# Tuning an antibody Fv against a GatB/YqeY domain protein

The target, a GatB/YqeY domain-containing protein from Bacillota: LTVLAREVKQHKDHLLECKKAGREDLVNKLQSEIQILSAYLPEQLTEEELVDIIKQVISEVGATSKADMGKVMTAVMPKVKGKTDGPLVNKLVIQLLA

The starting antibody Fv: VH: QVQLQESGAEVMKPGASVKISCKATGYTSTYNYMEWMKQRPGGGLEYIGEINLKKGTTYYNEKFKGKATFTADTSSNTAYMQLSSLTSEDSAVYYCARETDKGEYWGQGTTLTVSS VL: DIELTQSPATLSVTPGDSVSLSCRASQSIYEILHWYQQKSHEPPRLLIKYADQRVSGIPSRFSGSGSGTDFTLSINSVETEDFGMYFCGQDFDIPPTFGGGTKLEIK

Folding the sequences together gives this model.
Amino acid sequence: LTVLAREVKQHKDHLLECKKAGREDLVNKLQSEIQILSAYLPEQLTEEELVDIIKQVISEVGATSKADMGKVMTAVMPKVKGKTDGPLVNKLVIQLLA
Amino acid sequence: QVQLQESGAEVMKPGASVKISCKATGYTSTYNYMEWMKQRPGGGLEYIGEINLKKGTTYYNEKFKGKATFTADTSSNTAYMQLSSLTSEDSAVYYCARETDKGEYWGQGTTLTVSS
Amino acid sequence: DIELTQSPATLSVTPGDSVSLSCRASQSIYEILHWYQQKSHEPPRLLIKYADQRVSGIPSRFSGSGSGTDFTLSINSVETEDFGMYFCGQDFDIPPTFGGGTKLEIK
């Protein structure tokens, strides 16, 4: 999954370059490839979306420090399971409670 | 690279107090927490609690409230754990540990022996 | 507190054998389980984080799997330096907790 996600990002960067160069033939090809590759990725939250969810949960449970991490994790993980990387969730919760 | 250096082994009598230090050197992280663990002979690890090295705020596992007290000296990047009213149950190796964005680091351990 | 139950307590093996160590959590901890190796008179060393993510510098013969409540550490073709204690630990919920350990020893 990490390799596939990296490949999709590289294609999107290349697409931007091709749009700037006016190469409509390459733009169309890259868009098709991105759509095909993206179909193999499960729906994922962006980091920005995940941060927003975590901030909402922190507010809802009244968490103020790392000692409250259990309240946050218990409320967050059911909302994001399968849509993000669990280690990223843990990292962001710690950072947002700092 | 991150290193955690703990103070040396201690032999103490029941009823005494001891203060263990843990000095952090190397990479600076946005993760400010230093954790403390206890390991008795026979292997079990227990989380004692943690201190935020920047803010000085603490969290204690309920099992260790009244036993352990954390302080920190931000100028020397050193965390301290004081164990009070020592009994033979406090004989163990004590570790400090710190998670960073580069990994998890543990001190070398401080052996505490409480005997009469 | 979340309990982690490790089994077996002891594994006696010959170098070259492949082994699996089990860790069971008292409730779902998703993938927030870590595996540690501890040799005599040393601090624990993190091997695998988040169930299946090998830490940089850890040999590829170590692998982890599982999610929810049941987790496995696998060692493919045990080497002589692998003997020692293995602990699982979780930091999904405070307080973090650890399993009782599995001793991997030479037969």

The site is a largely helical surface running from target Lys66 to Ala98. It includes Met69, Met73 and Met77, and a stretch from Asp85 through Pro87 to Asn90. Residues marked VH or VL are the antibody's, numbered sequentially along each chain, and all others are the target's.

Every structure and binding change here comes from a prediction model, not from measurement. Each mutant is compared with the template, the best design up to that point. The model cannot place the starting Fv on the target with confidence.

## The VH CDR-H1 loop

Would E35D in VH, where Glu35 has no reliably known partner, hurt the grip on the target? No, predicted binding holds about steady, and the template stays. Asp35 forms a salt bridge with Lys66, but this pairing brings no clear advantage.

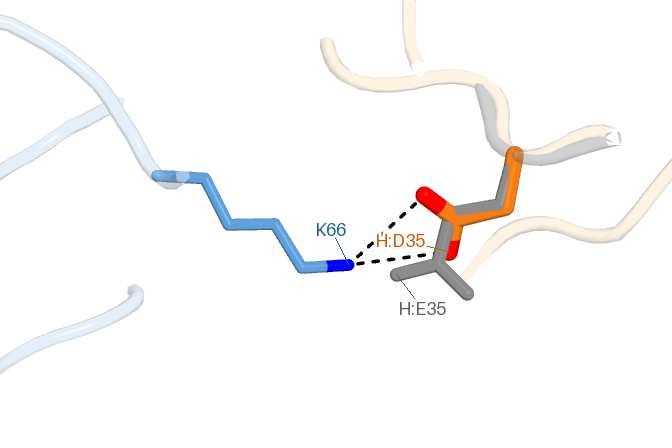
VH E35D beside target Lys66, with the old binder overlaid on the new pose and the old side chain gray, the new one orange and the target blue. In every panel, a dashed line is a polar contact in that particular model; the text counts only contacts that most of the models share.

How is the favourability of binding affected by VH T30V, when Thr30 has no dependable contacts either? It is predicted to go down. Valine replaces a hydroxyl with a methyl group, but with neither design firmly placed, contacts cannot explain the loss.

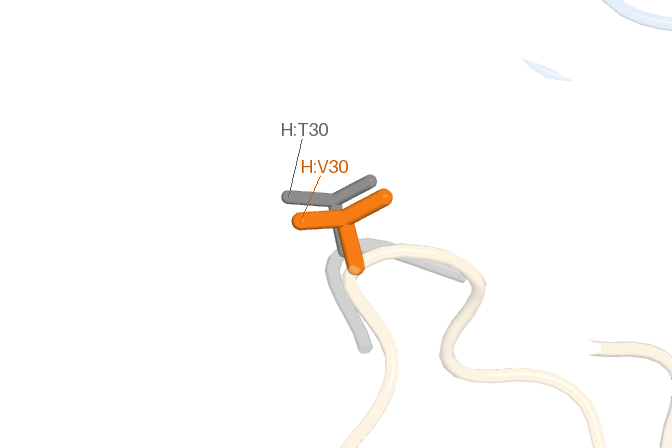
VH T30V, with the old binder overlaid on the new pose and no target residue near enough to draw.

## CDR-L3 and the surrounding loops

Does VL D91G, at an aspartate whose surroundings are still uncertain, push affinity up or down? Up, the model predicts, and this mutant becomes the template. Gly91 only grazes Met69 and Asn90, so the benefit may come from removing an awkward carboxylate.

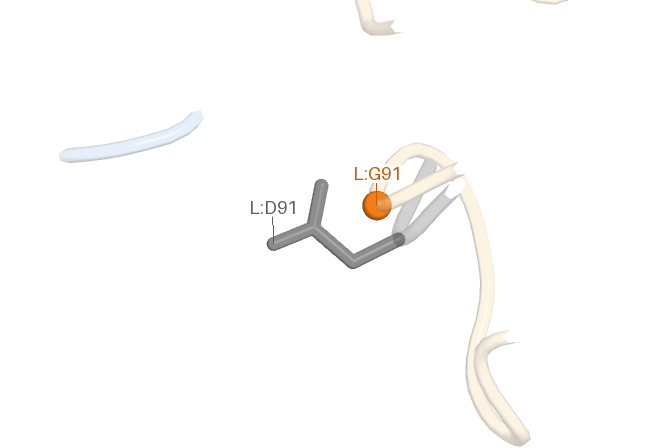
VL D91G, with the old binder overlaid on the new pose and no target residue within drawing range.

What follows from combining VH Y33F, VH D101L and VL E31D? VH Tyr33 rests against Lys66, VH Asp101 has no lasting partner, and VL Glu31 lies on Pro87 near the similarly charged Asp85. Weaker engagement is predicted, and the Fv loses its defined position. The blame cannot be assigned to any single change.

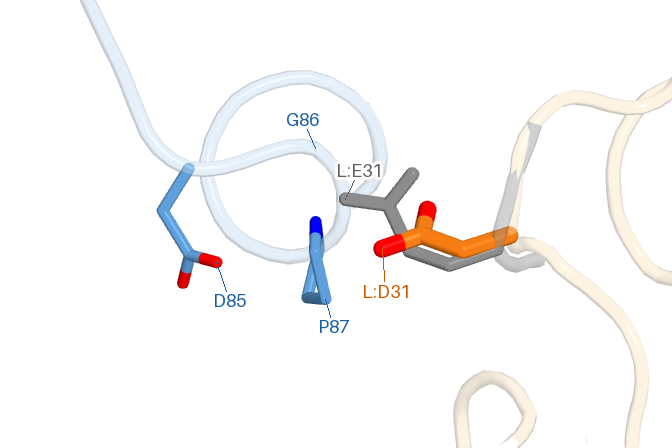
VL E31D with target Asp85, Gly86 and Pro87.

True or false: VL I32L, at an isoleucine lying against Asn90, would favor binding? False; computed binding is about the same, so Ile32 stays. Leucine keeps the contact, suggesting that either aliphatic shape fits.

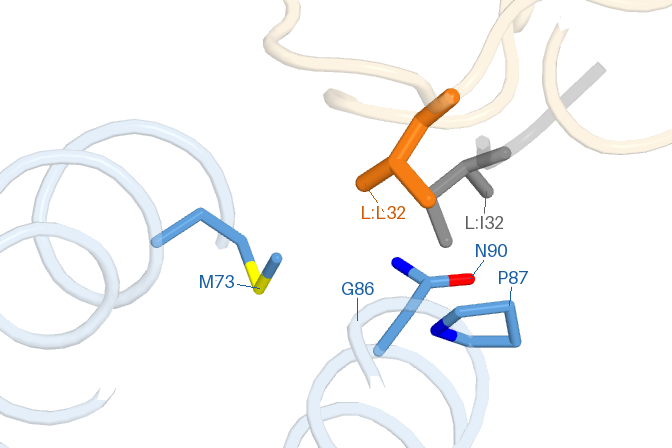
VL I32L with target Met73, Gly86, Pro87 and Asn90.

## Around Lys66 and Ala67

Would VH E50P hurt the grip, given that Glu50 lies along Lys66 and forms a salt bridge with it? Yes, predicted binding is far weaker, and no reliable placement remains. Proline cannot pair with lysine, and it may also distort the backbone at the base of CDR-H2.

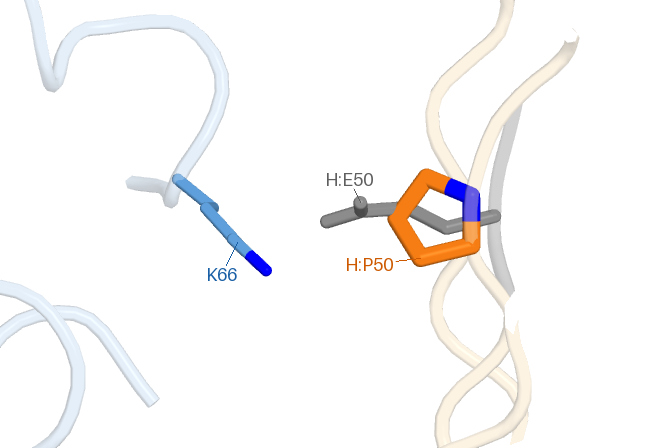
VH E50P and target Lys66, with the mutant overlaid on the earlier pose.

How is binding affected by VH Y31V, VH Y59F and VL E31N together? The two tyrosines touch Ile94 and Ala67 respectively, while VL Glu31 sits on Pro87 close to Asp85. Predicted favourability falls sharply, and the pose becomes uncertain. Any relief of charge repulsion near Asp85 is apparently outweighed, though the three effects cannot be separated.

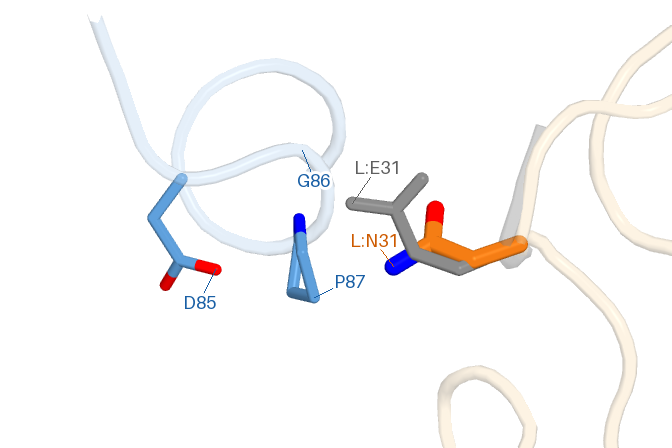
VL E31N with target Asp85, Gly86 and Pro87, the mutant overlaid on the earlier pose.

Do VH E35M and VL P96Y push affinity up or down? In the template, VH Glu35 forms a salt bridge with Lys66 and VL Pro96 has no steady contact. Predicted affinity goes up by a large margin, and both changes are carried forward.

VH Met35 has no steady partner, but VL Tyr96 hydrogen-bonds to Lys66 and leans on Met69. Elsewhere, VH Lys55 meets Ala98, while VL Asp52 and the VL Gly66 backbone engage Arg6. Tyrosine plausibly suits this spot by offering a hydroxyl to the lysine and a ring to the methionine, although the credit belongs to the pair of changes.

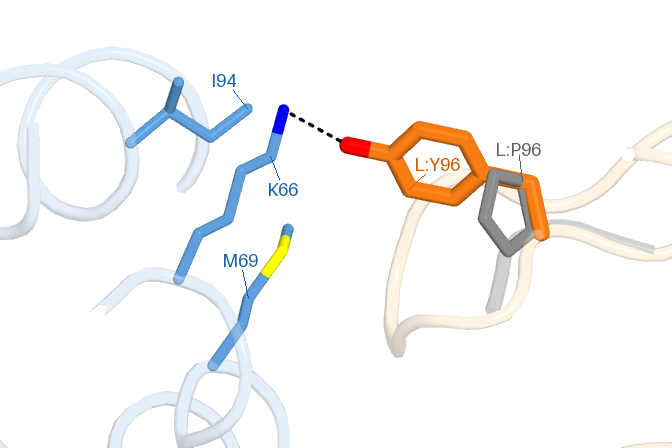
VL P96Y with target Lys66, Met69 and Ile94.

## Asn90, the methionines and their flanks

What does VL G91R do to engagement, now that the Gly91 backbone hydrogen-bonds to Asn90? Little change is predicted, and glycine stays. Arginine keeps the backbone bond, while the Arg6 contacts disappear at no evident net cost. Since so large a residue is tolerated, aspartate's drawback here was probably more than a matter of size.

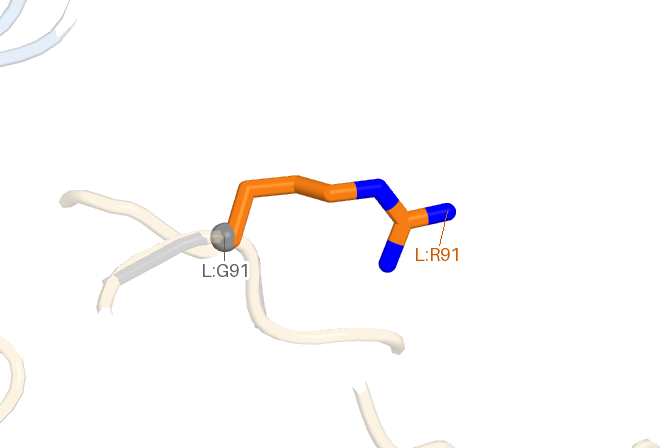
VL G91R, with no target residue close enough to show.

True or false: VH N52K with VL Y50G and F92S would favor binding? VH Asn52 brushes Ala98 and VL Phe92 rests on Met73. VL Tyr50 lies across Pro87, Asn90 and Lys91, hydrogen-bonding to Asn90. False; the model predicts weaker binding.

All three replacements touch the target only lightly. VL Tyr30, Ile32 and Gln53 pick up Met73, Pro87 and Lys9 respectively, but VH loses its hold on Ala67 and the Lys55 contact with Ala98. Removing two aromatic rings probably leaves too little surface in contact.

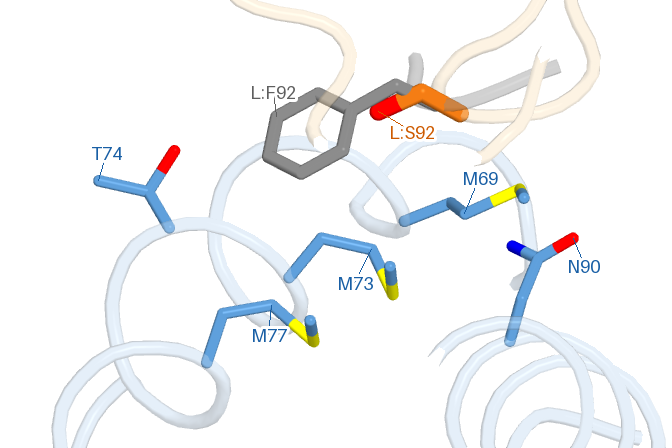
VL F92S with target Met69, Met73, Thr74, Met77 and Asn90.

Would Y30G and F92Y in VL hurt the grip, with Tyr30 on Met77 and Phe92 on Met73? Yes, predicted binding weakens greatly. VL Tyr92 keeps Met73 and adds hydrogen bonds to Thr74, but VL Gly30 has no steady contact, and the bond from VL Tyr50 to Asn90 is among the other losses. Uncovering Met77 may cost more than the new bonds repay, or the added hydroxyl may shift the fit.

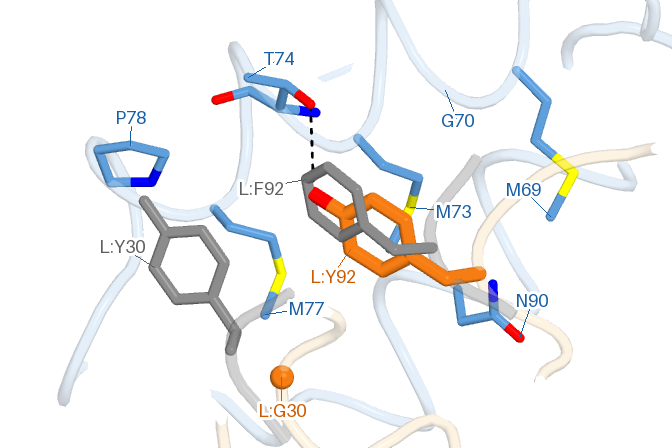
VL F92Y and Y30G with target Met69, Gly70, Met73, Thr74, Met77 and Asn90.

How is binding affected by VH Y59R, where the tyrosine sits against Ala67? Its predicted favourability drops steeply, and the model no longer settles on a pose. A flexible, charged arginine is probably a poor substitute for a ring against this small nonpolar residue.

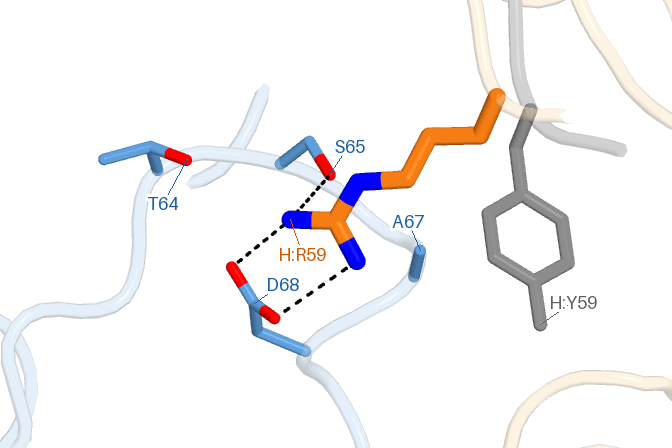
VH Y59R with target Thr64, Ser65, Ala67 and Asp68.

Do F92L and D93M in VL move affinity up or down? Phe92 covers Met73, and Asp93 lies against Gly70 and hydrogen-bonds to its backbone. Down, and by a lot, in the prediction. Both replacements still touch the same partners, but methionine cannot maintain that hydrogen bond, and contacts with Gly86, Lys91 and Ala98 fall away elsewhere. The missing bond and the missing ring may each contribute.

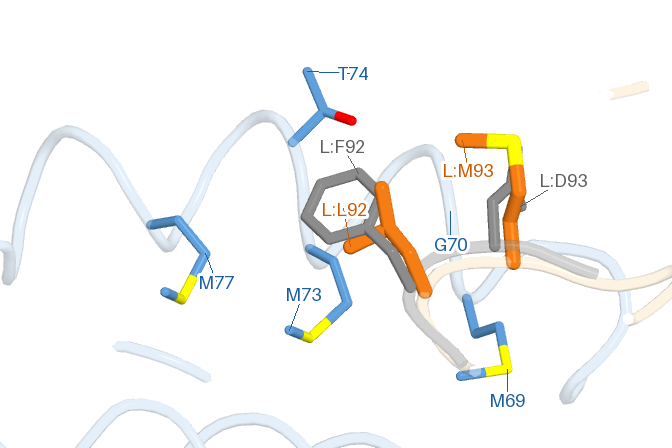
VL F92L and D93M with target Met69, Gly70, Met73, Thr74 and Met77.

## The CDR-2 loops and the end of CDR-L3

What is the consequence of VH N32D with VL Q53R and I94L? VH Asn32 has no steady partner, VL Gln53 skims Lys9 and Pro87, and VL Ile94 touches Lys66. Stronger engagement is predicted, and all three enter the template.

VL Arg53 forms a salt bridge with Asp85 and rests on Pro87, while VL Leu94 reaches Met69 as well as Lys66. VH Asp32 still has no steady contact. Charge pairing and fuller packing are both plausible reasons, but neither is tested alone.

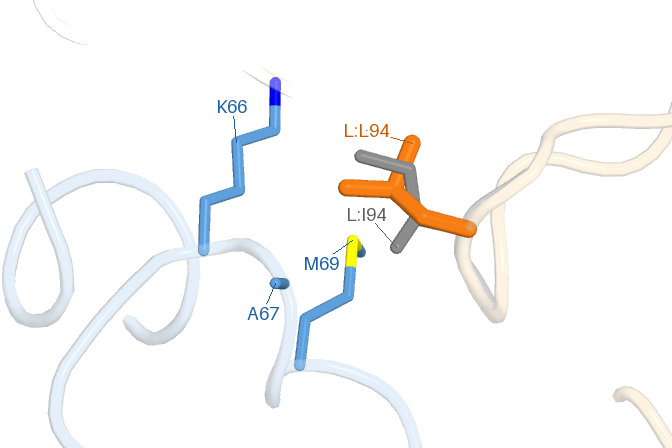
VL I94L with target Lys66, Ala67 and Met69.

True or false: VH K55F with VL Y50L and F92V would favor binding? VH Lys55 touches Ala98 and hydrogen-bonds to its backbone, VL Tyr50 covers Pro87 and bonds to Asn90, and VL Phe92 meets Met73. False; predicted binding is much poorer, with no trustworthy pose. The replacements cannot make those side-chain hydrogen bonds, and VL loses two rings, which together may explain the result.

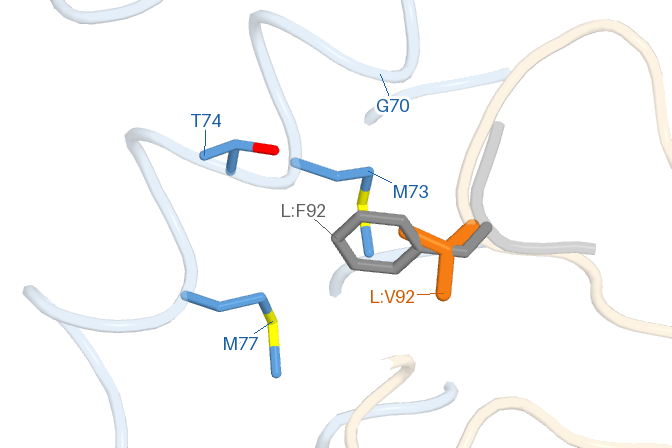
VL F92V with target Gly70, Met73, Thr74 and Met77, the mutant overlaid on the earlier pose.

Would L94I and Y96E in VL hurt the grip? Both Leu94 and Tyr96 touch Met69, with Leu94 also against Lys66 and Tyr96 hydrogen-bonded to it. Yes, the model expects weaker binding, so the template stays. VL Ile94 meets Lys66 and Ala67, while VL Glu96 finds no steady partner despite the nearby lysine. Both positions let go of Met69, a likely source of the loss.

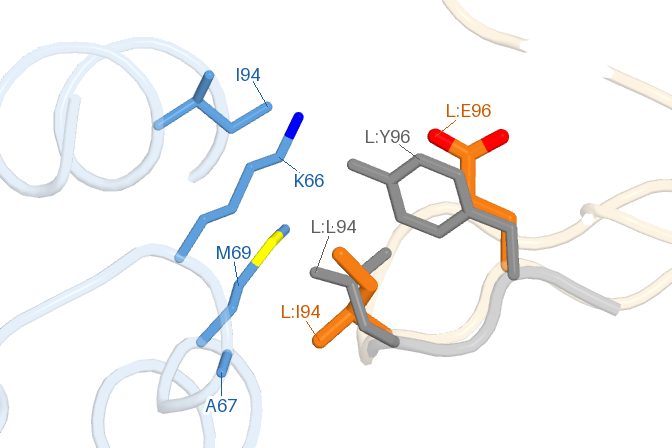
VL L94I and Y96E with target Lys66, Ala67, Met69 and Ile94.

## What the target favors

The best design overall carries VH N32D and E35M, and VL Q53R, D91G, I94L and P96Y. It has a confidently modelled interface and is predicted to bind far better than the start.

Its sequence: VH: QVQLQESGAEVMKPGASVKISCKATGYTSTYDYMMWMKQRPGGGLEYIGEINLKKGTTYYNEKFKGKATFTADTSSNTAYMQLSSLTSEDSAVYYCARETDKGEYWGQGTTLTVSS VL: DIELTQSPATLSVTPGDSVSLSCRASQSIYEILHWYQQKSHEPPRLLIKYADRRVSGIPSRFSGSGSGTDFTLSINSVETEDFGMYFCGQGFDLPYTFGGGTKLEIK

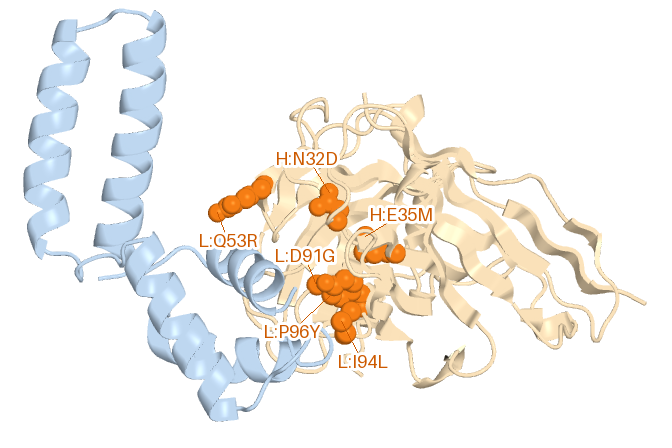
The final complex, with the target pale blue, the binder pale orange and side chains that differ from the start as orange spheres.

The predictions favor surrounding Lys66 with an acid at VH 50, a ring at VH 33 and a hydrogen-bonding tyrosine at VL 96. Beside it, Ala67 favors a tyrosine at VH 59. The methionines suit nonpolar cover: VL Leu94 and Tyr96 on Met69, VL Phe92 on Met73, and VL Tyr30 on Met77.

Polar contacts complete the modelled interface: VL Asp93 with the Gly70 backbone, VL Tyr50 with Asn90, VL Arg53 with Asp85, and VH Lys55 with the Ala98 backbone. VL 91 bonds to Asn90 through its backbone and accepts glycine or arginine, while VL 32 takes isoleucine or leucine.

The predictions argue against aspartate at VL 91, valine at VH 30, proline at VH 50 and arginine at VH 59. They also discourage stripping the VL aromatic rings or trading hydrogen-bonding side chains for nonpolar ones, though that evidence comes from combined changes.